The binder covers a patch of 3-methylmercaptopropionyl-CoA ligase, a bacterial enzyme, made of a short strand, a proline-containing loop and an alanine-rich helix. Every structure and binding effect here is predicted by computer, and none is measured in a laboratory.

Target sequence: MIISGGVNIYPREIEDVLIQHPAVRDVAVFGIPDAEMGEQVKAVVEPMADAGPSDALAQALIEHARARLAHYKVPKSVDFMDELPRLPTGKLYKQALRAAYAGRTG

Starting binder, an 85-residue minibinder: MSKKEKFRLLMKLLFNFDNLSEEEKEKFFELFLEFFPEDVEYFRKKMEKAKSPEEKEKVKKEMKQYLKEVKEVFKKLFKQLKKLQ

Here is the predicted structure of the unmutated complex.
Amino acid sequence: MIISGGVNIYPREIEDVLIQHPAVRDVAVFGIPDAEMGEQVKAVVEPMADAGPSDALAQALIEHARARLAHYKVPKSVDFMDELPRLPTGKLYKQALRAAYAGRTG
Amino acid sequence: MSKKEKFRLLMKLLFNFDNLSEEEKEKFFELFLEFFPEDVEYFRKKMEKAKSPEEKEKVKKEMKQYLKEVKEVFKKLFKQLKKLQ
Repeated sequence: MIISGGVNIYPREIEDVLIQHPAVRDVAVFGIPDAEMGEQVKAVVEPMADAGPSDALAQALIEHARARLAHYKVPKSVDFMDELPRLPTGKLYKQALRAAYAGRTG
Repeated sequence: MSKKEKFRLLMKLLFNFDNLSEEEKEKFFELFLEFFPEDVEYFRKKMEKAKSPEEKEKVKKEMKQYLKEVKEVFKKLFKQLKKLQ
């Protein structure tokens, strides 16, 4: 759960929207610290093999979310990774992403 | 300590886990609980269910193996995070 401007935001709702974009292979959504809102919505995307990471794709994904979600739920920024972190079982290890981003902005 | 400082210490202890003193292990698990509370709860519950010294030692071995896997996840993650500007 993300708390932005005192409002609860549920990462799965945003992940479900973003995963539908044809350029997205996998996605993790979580809150990062924000000076104005307490937290802001961050999306980290593993792009499809034929889609390159780019500022244009990041903006397209934000617009994709904006068209389908209430505006306060839209990710403020999108980062790309070749491979999202996974445990040996193949399961996405979102906690590692959240911890690393919290450590960078702490 | 700031969140950033706590995370840096956690990673230092994780990457050197096999060589930690008992006092350093206690600090490690205190920090690990802060960043990975669900992982800690999982192993806490398994340890509570362990009835014999043999079962408890098996849980400790499982936890050590898990920490090695977490270390490898962070190695790959930090490599990718260096590419982000």

Initially, the binder's helix 4 runs along the target's strand and loop, from Asp79 to Tyr93, while helices 1 to 3 and a connecting loop meet the target around its helix, Gln95 to Ala102. Each step tries one or two swaps in the template, the best binder so far.

## Step 1: Position 36

Q: What does p.Phe36Glu do in the loop after helix 2?

A: It is predicted to destabilize the complex. The binder's Phe36 rests against target Tyr93, Gln95, Ala96 and Ala99, whereas the variant cannot be placed reliably. Glutamate probably brings a poorly compensated charge to a largely nonpolar spot.

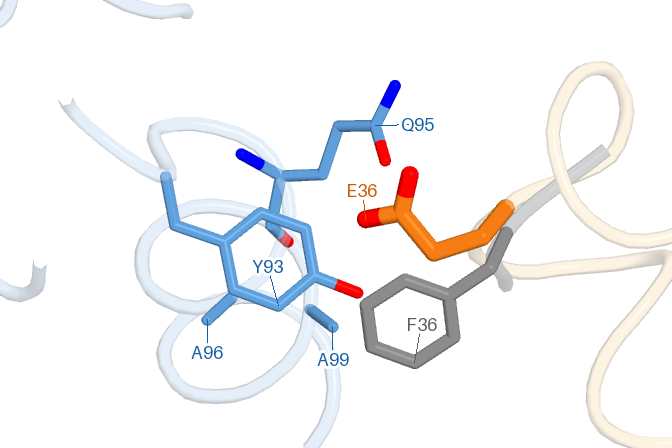
The p.Phe36Glu variant overlaid on the template's pose, with the old side chain gray, the new one orange, and target Tyr93, Gln95, Ala96 and Ala99 blue. The close-ups each come from a single predicted structure, whose polar contacts are dashed; only those that persist from model to model count as bonds in the text.

## Step 2: Positions 34 and 70

Q: How does p.Glu34Leu/p.Val70Tyr, in helices 2 and 4, fare?

A: It ranks far worse. Binder Glu34 has no lasting target contact, but Val70 lies against target Tyr93. The variant's pose is uncertain; tyrosine may be too bulky, though this pair cannot separate the swaps.

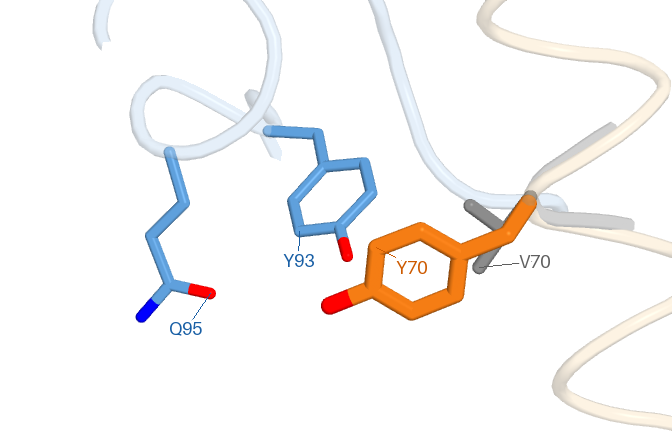
The p.Val70Tyr swap overlaid on the template's pose, near target Tyr93 and Gln95.

## Step 3: Position 35

Q: What happens when p.Phe35Tyr adds a hydroxyl in helix 2?

A: Predicted affinity is essentially unchanged. Both rings touch target Ala99, so the hydroxyl appears to add little. The template keeps Phe35.

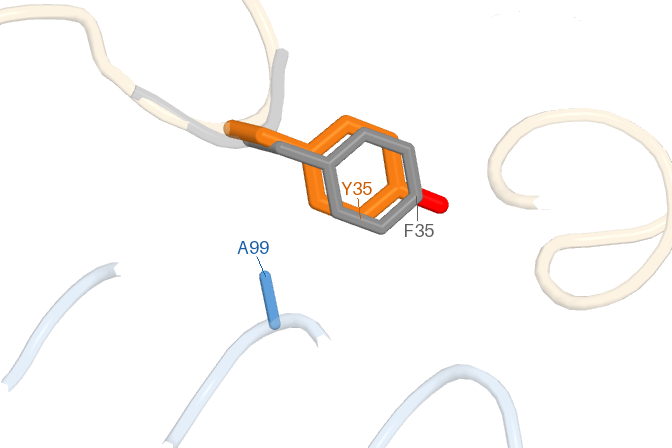
The p.Phe35Tyr swap beside target Ala99.

## Step 4: Position 76

Q: What follows from p.Lys76Arg, which keeps a positive charge in helix 4?

A: Predicted binding is weaker. The binder's lysine forms a salt bridge with target Glu83, which arginine only grazes. Side-chain geometry seems to matter alongside charge.

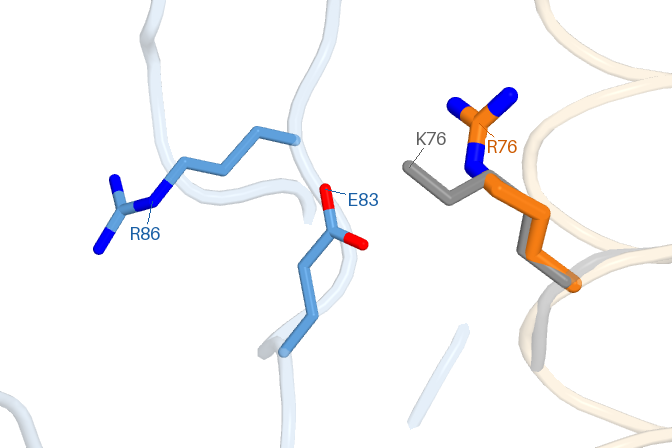
The p.Lys76Arg swap with target Glu83 and Arg86.

## Step 5: Position 73

Q: How does p.Val73Ser, in helix 4, compare?

A: It scores far below the template. Binder Val73 nestles against target Pro85 and Tyr93, and no dependable pose emerges with serine. Being smaller and polar, serine probably leaves these rings poorly covered.

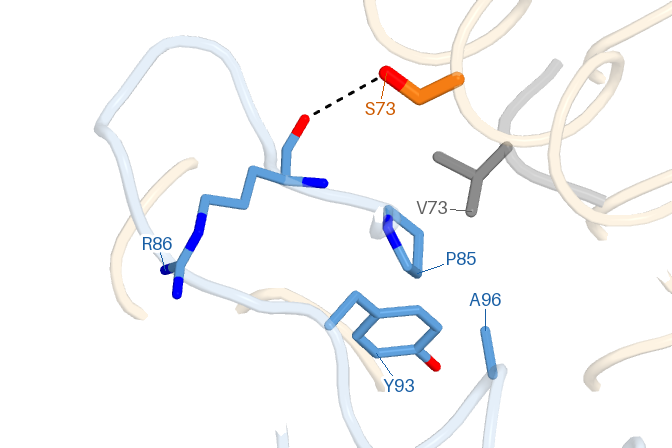
The p.Val73Ser swap among target Pro85, Arg86, Tyr93 and Ala96.

## Step 6: Positions 77 and 85

Q: What comes of p.Leu77His/p.Gln85Met, in helix 4 and the binder's tail?

A: The pair is predicted to stabilize the complex and is carried forward. Binder Leu77 touches target Met81, Ala96 and Leu97; histidine keeps Met81, trades the others for Glu83 and Pro85, and hydrogen-bonds to Glu83's backbone. Binder Met85 reaches target Ala100, where glutamine had no steady partner.

Elsewhere, binder Glu38 gains a salt bridge with target Arg98, while helix 1 loses some contacts. Either the polar ring or the nonpolar tail could help, and neither is tested alone.

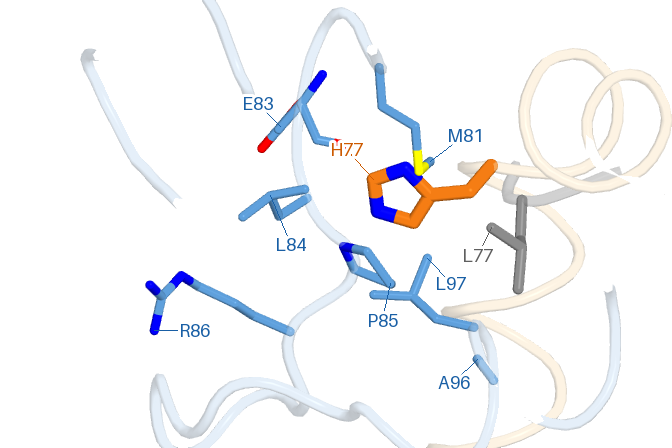
The p.Leu77His swap with target residues including Met81, Glu83, Pro85, Ala96 and Leu97.

## Step 7: Positions 35 and 66

Q: What is the effect of p.Phe35Lys/p.Tyr66Leu, in helices 2 and 4?

A: Predicted affinity is lower. Binder Phe35 covers target Ala99 and Ala102, but lysine merely brushes these and Gly103. Binder Leu66 loses tyrosine's contact with target Leu87. Losing either ring could be responsible.

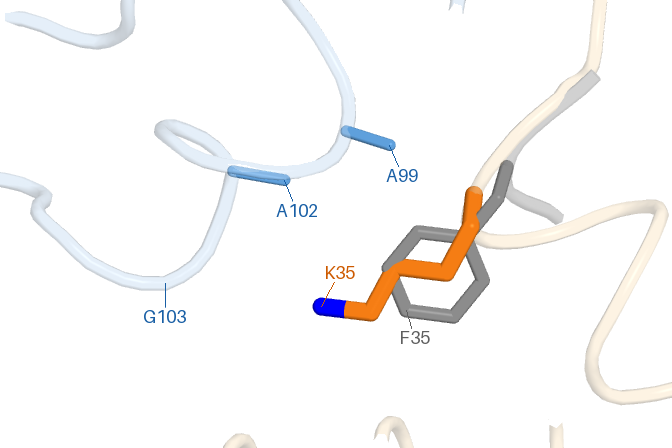
The p.Phe35Lys swap near target Ala99, Ala102 and Gly103.

## Step 8: Position 36

Q: What does p.Phe36Glu do in the current template?

A: Predicted binding is much weaker. Here binder Phe36 contacts target Tyr93, Gln95 and Ala99, and glutamate again leaves the pose unresolved. The repeat suggests that this spot prefers nonpolar bulk to negative charge.

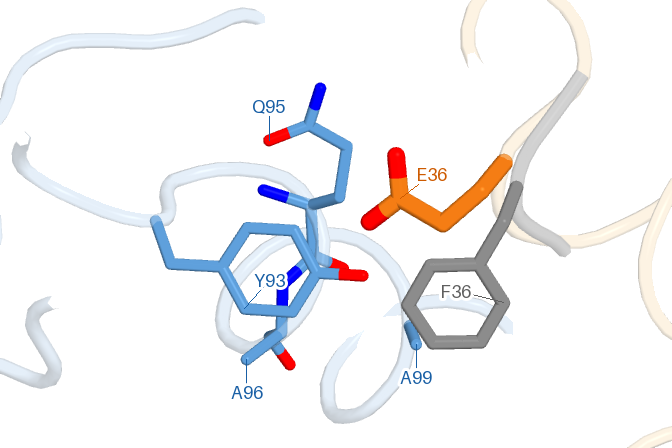
The p.Phe36Glu variant overlaid on the template's pose, with target Tyr93, Gln95, Ala96 and Ala99.

## Step 9: Position 74

Q: What happens when p.Phe74Tyr adds a hydroxyl in helix 4?

A: The variant ranks better and becomes the template. Either ring sits on target Ala96, so the direct contact does not explain the gain. Small shifts may contribute: binder Asp39 and Gln80 gain hydrogen bonds to target Gln95 and Asp82, respectively, although binder Val73 leaves target Pro85.

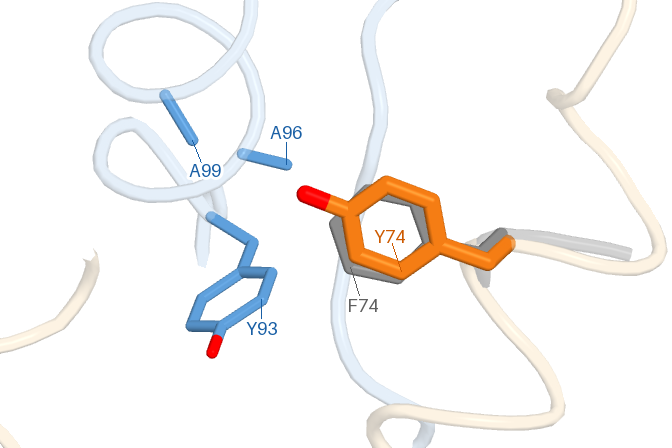
The p.Phe74Tyr swap with target Tyr93, Ala96 and Ala99.

## Step 10: Positions 66 and 80

Q: How does p.Tyr66Pro/p.Gln80Asn, both in helix 4, turn out?

A: It is predicted to destabilize the complex greatly. Binder Tyr66 touches target Leu87, while Gln80 lies against target Met81 and hydrogen-bonds to Asp82's side chain and backbone. The variant has no trustworthy pose. Proline may disrupt the helix, or the shorter asparagine may miss its partner.

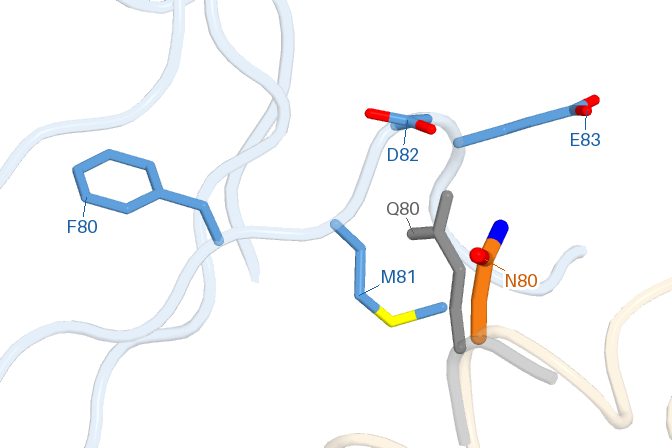
The p.Gln80Asn swap with target Phe80, Met81, Asp82 and Glu83.

## Step 11: Positions 39 and 85

Q: Where does p.Asp39His/p.Met85Arg, in helix 3 and the tail, rank?

A: Far worse than the template. Binder Asp39 hydrogen-bonds to target Tyr93 and Gln95, and binder Met85 covers target Ala100. The variant's placement is uncertain. Histidine may not reproduce those bonds, and arginine may be repelled by target Arg104, but their effects are inseparable here.

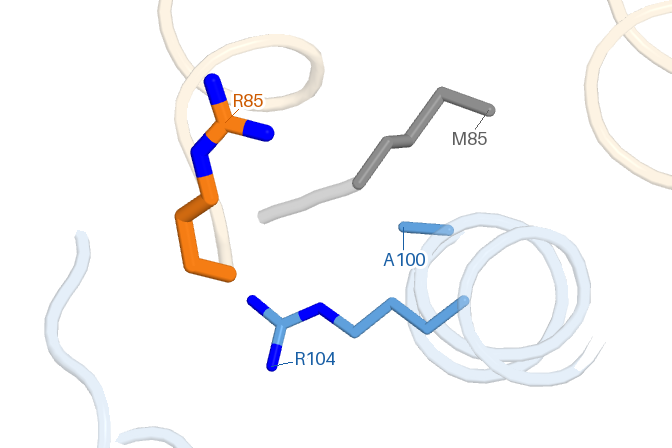
The p.Met85Arg swap overlaid on the template's pose, near target Ala100 and Arg104.

## Step 12: Position 3

Q: What does p.Lys3Leu do in helix 1?

A: Predicted affinity is much lower. Binder Lys3 leans on target Ala102 and Gly106, while the leucine variant finds no convincing pose. A flexible, charged side chain may suit this edge, though the contacts hardly explain so large a drop.

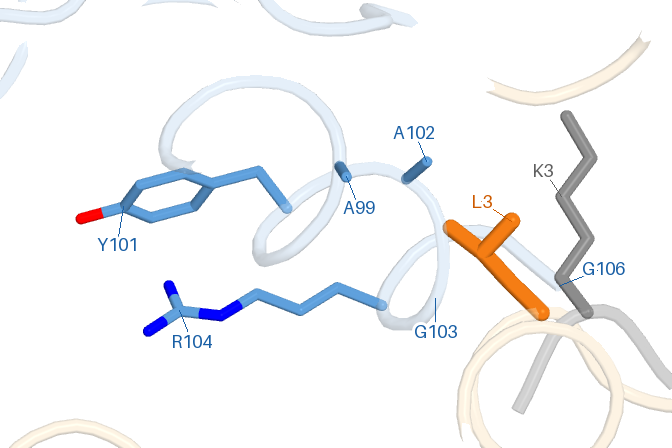
The p.Lys3Leu variant overlaid on the template's pose, near target residues including Ala102, Gly103 and Gly106.

## Step 13: Position 7

Q: What results when p.Phe7Val shrinks a side chain in helix 1?

A: Predicted binding is stronger, and the template adopts the swap. Binder Phe7 presses on target Ala99, which valine scarcely reaches. Meanwhile, binder Phe36 regains target Ala96, Val73 trades target Tyr93 for Pro85, and Glu38 gains a backbone hydrogen bond with target Gln95. Binder Phe35 loses target Ala99. Less bulk may let the rest of the interface settle more favorably.

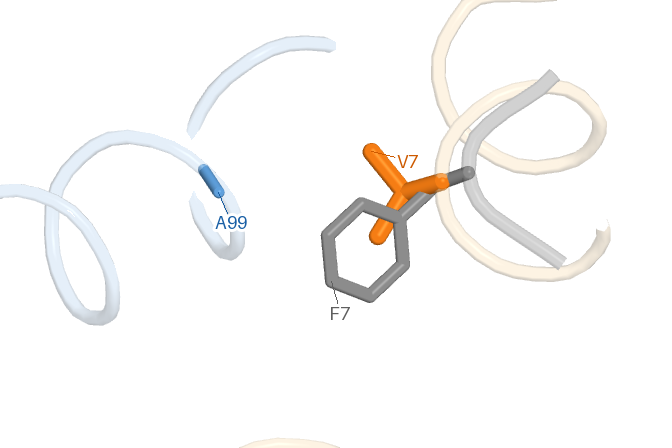
The p.Phe7Val swap beside target Ala99.

## Step 14: Position 33

Q: How does p.Leu33Ser, in helix 2, compare?

A: It scores about level with the template, which stays. Neither residue steadily touches the target. Two hydrogen bonds elsewhere, to target Gln95 and Asp82, disappear without evident cost, a caution against overreading single contacts.

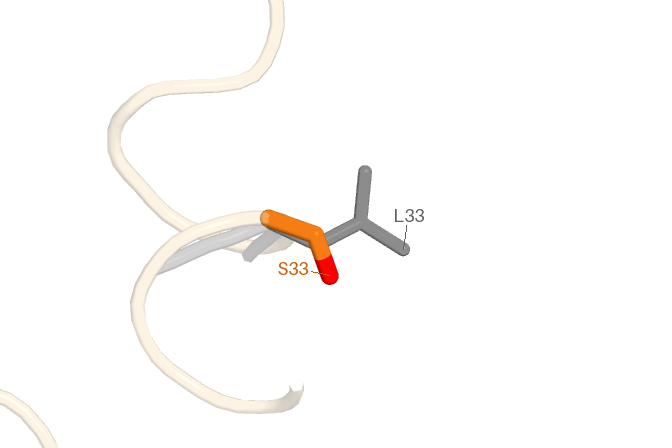
The p.Leu33Ser swap, with no target residue close enough to draw.

## Step 15: Position 70

Q: What does p.Val70Tyr do on its own?

A: It scores far below the template. Binder Val70 still lies against target Tyr93, and tyrosine leaves no credible pose. Crowding is the likely cause, and this swap alone could account for the drop in step 2.

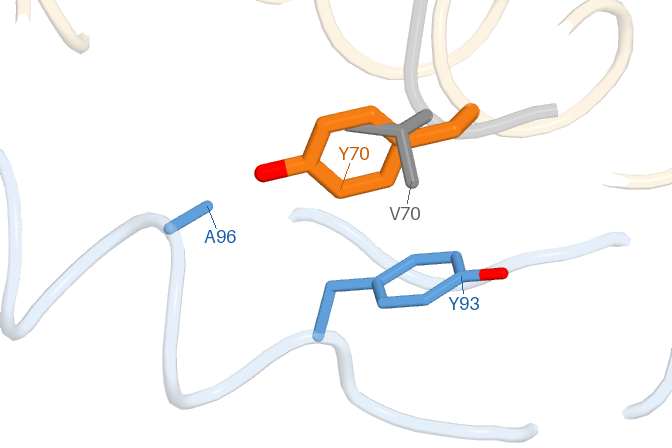
The p.Val70Tyr variant overlaid on the template's pose, with target Tyr93 and Ala96.

## Step 16: Position 45

Q: What follows when p.Lys45Glu reverses a charge in helix 3?

A: Predicted affinity holds about steady, and the template is retained. Neither side chain makes lasting contact with the target, which probably explains the indifference.

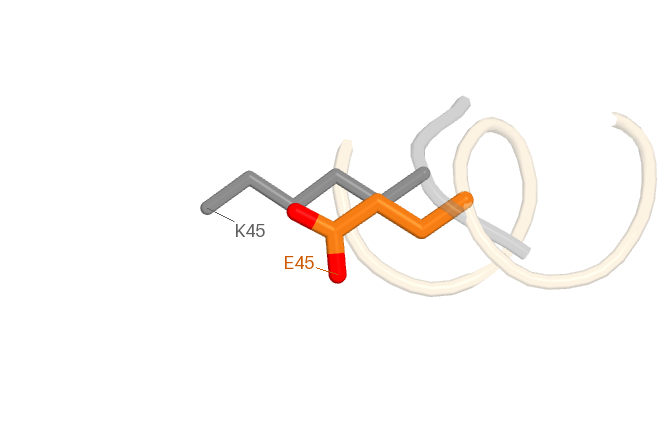
The p.Lys45Glu swap, with no target residue near enough to show.

## The resulting binder

The best design comes from step 13 and carries p.Phe7Val/p.Phe74Tyr/p.Leu77His/p.Gln85Met. It ranks far better than the start, and its interface is modelled with confidence.

Final sequence: MSKKEKVRLLMKLLFNFDNLSEEEKEKFFELFLEFFPEDVEYFRKKMEKAKSPEEKEKVKKEMKQYLKEVKEVYKKHFKQLKKLM

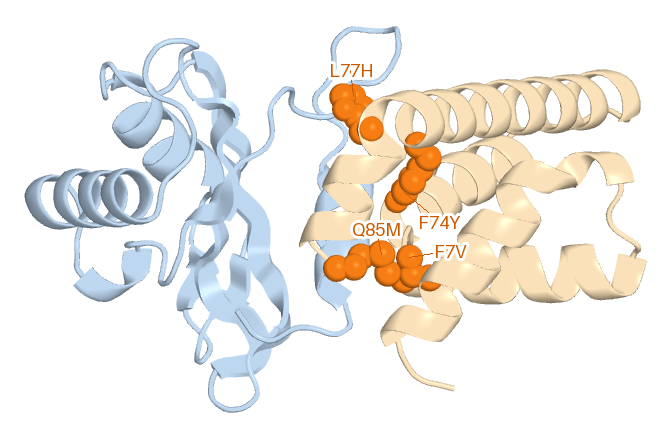
The whole final complex, with the target pale blue, the binder pale orange, and side chains that differ from the start as orange spheres.

## What this target wants

The predictions favor a nonpolar center with well-fitted side chains. Binder Phe36 covers target Tyr93 and the neighboring helix, compact Val70 meets target Tyr93, and Val73 meets target Pro85 and Leu87. Tyrosine is preferred to phenylalanine at binder position 74, either ring serves at 35, and valine is preferred to phenylalanine at 7.

Around that center, they favor binder Lys76 for its salt bridge with target Glu83, and Lys3 beside target Ala102. Binder His77, bonded to target Glu83's backbone, and Met85, on target Ala100, are favored as a pair. Keeping binder Asp39, Tyr66 and Gln80 looks prudent, though each is changed only alongside another swap.

In the binder, the predictions argue against negative charge at 36, a bulky ring at 70, a small polar residue at 73, arginine at 76 and leucine at 3. Positions 33 and 45, away from the target, appear to tolerate the swaps tried.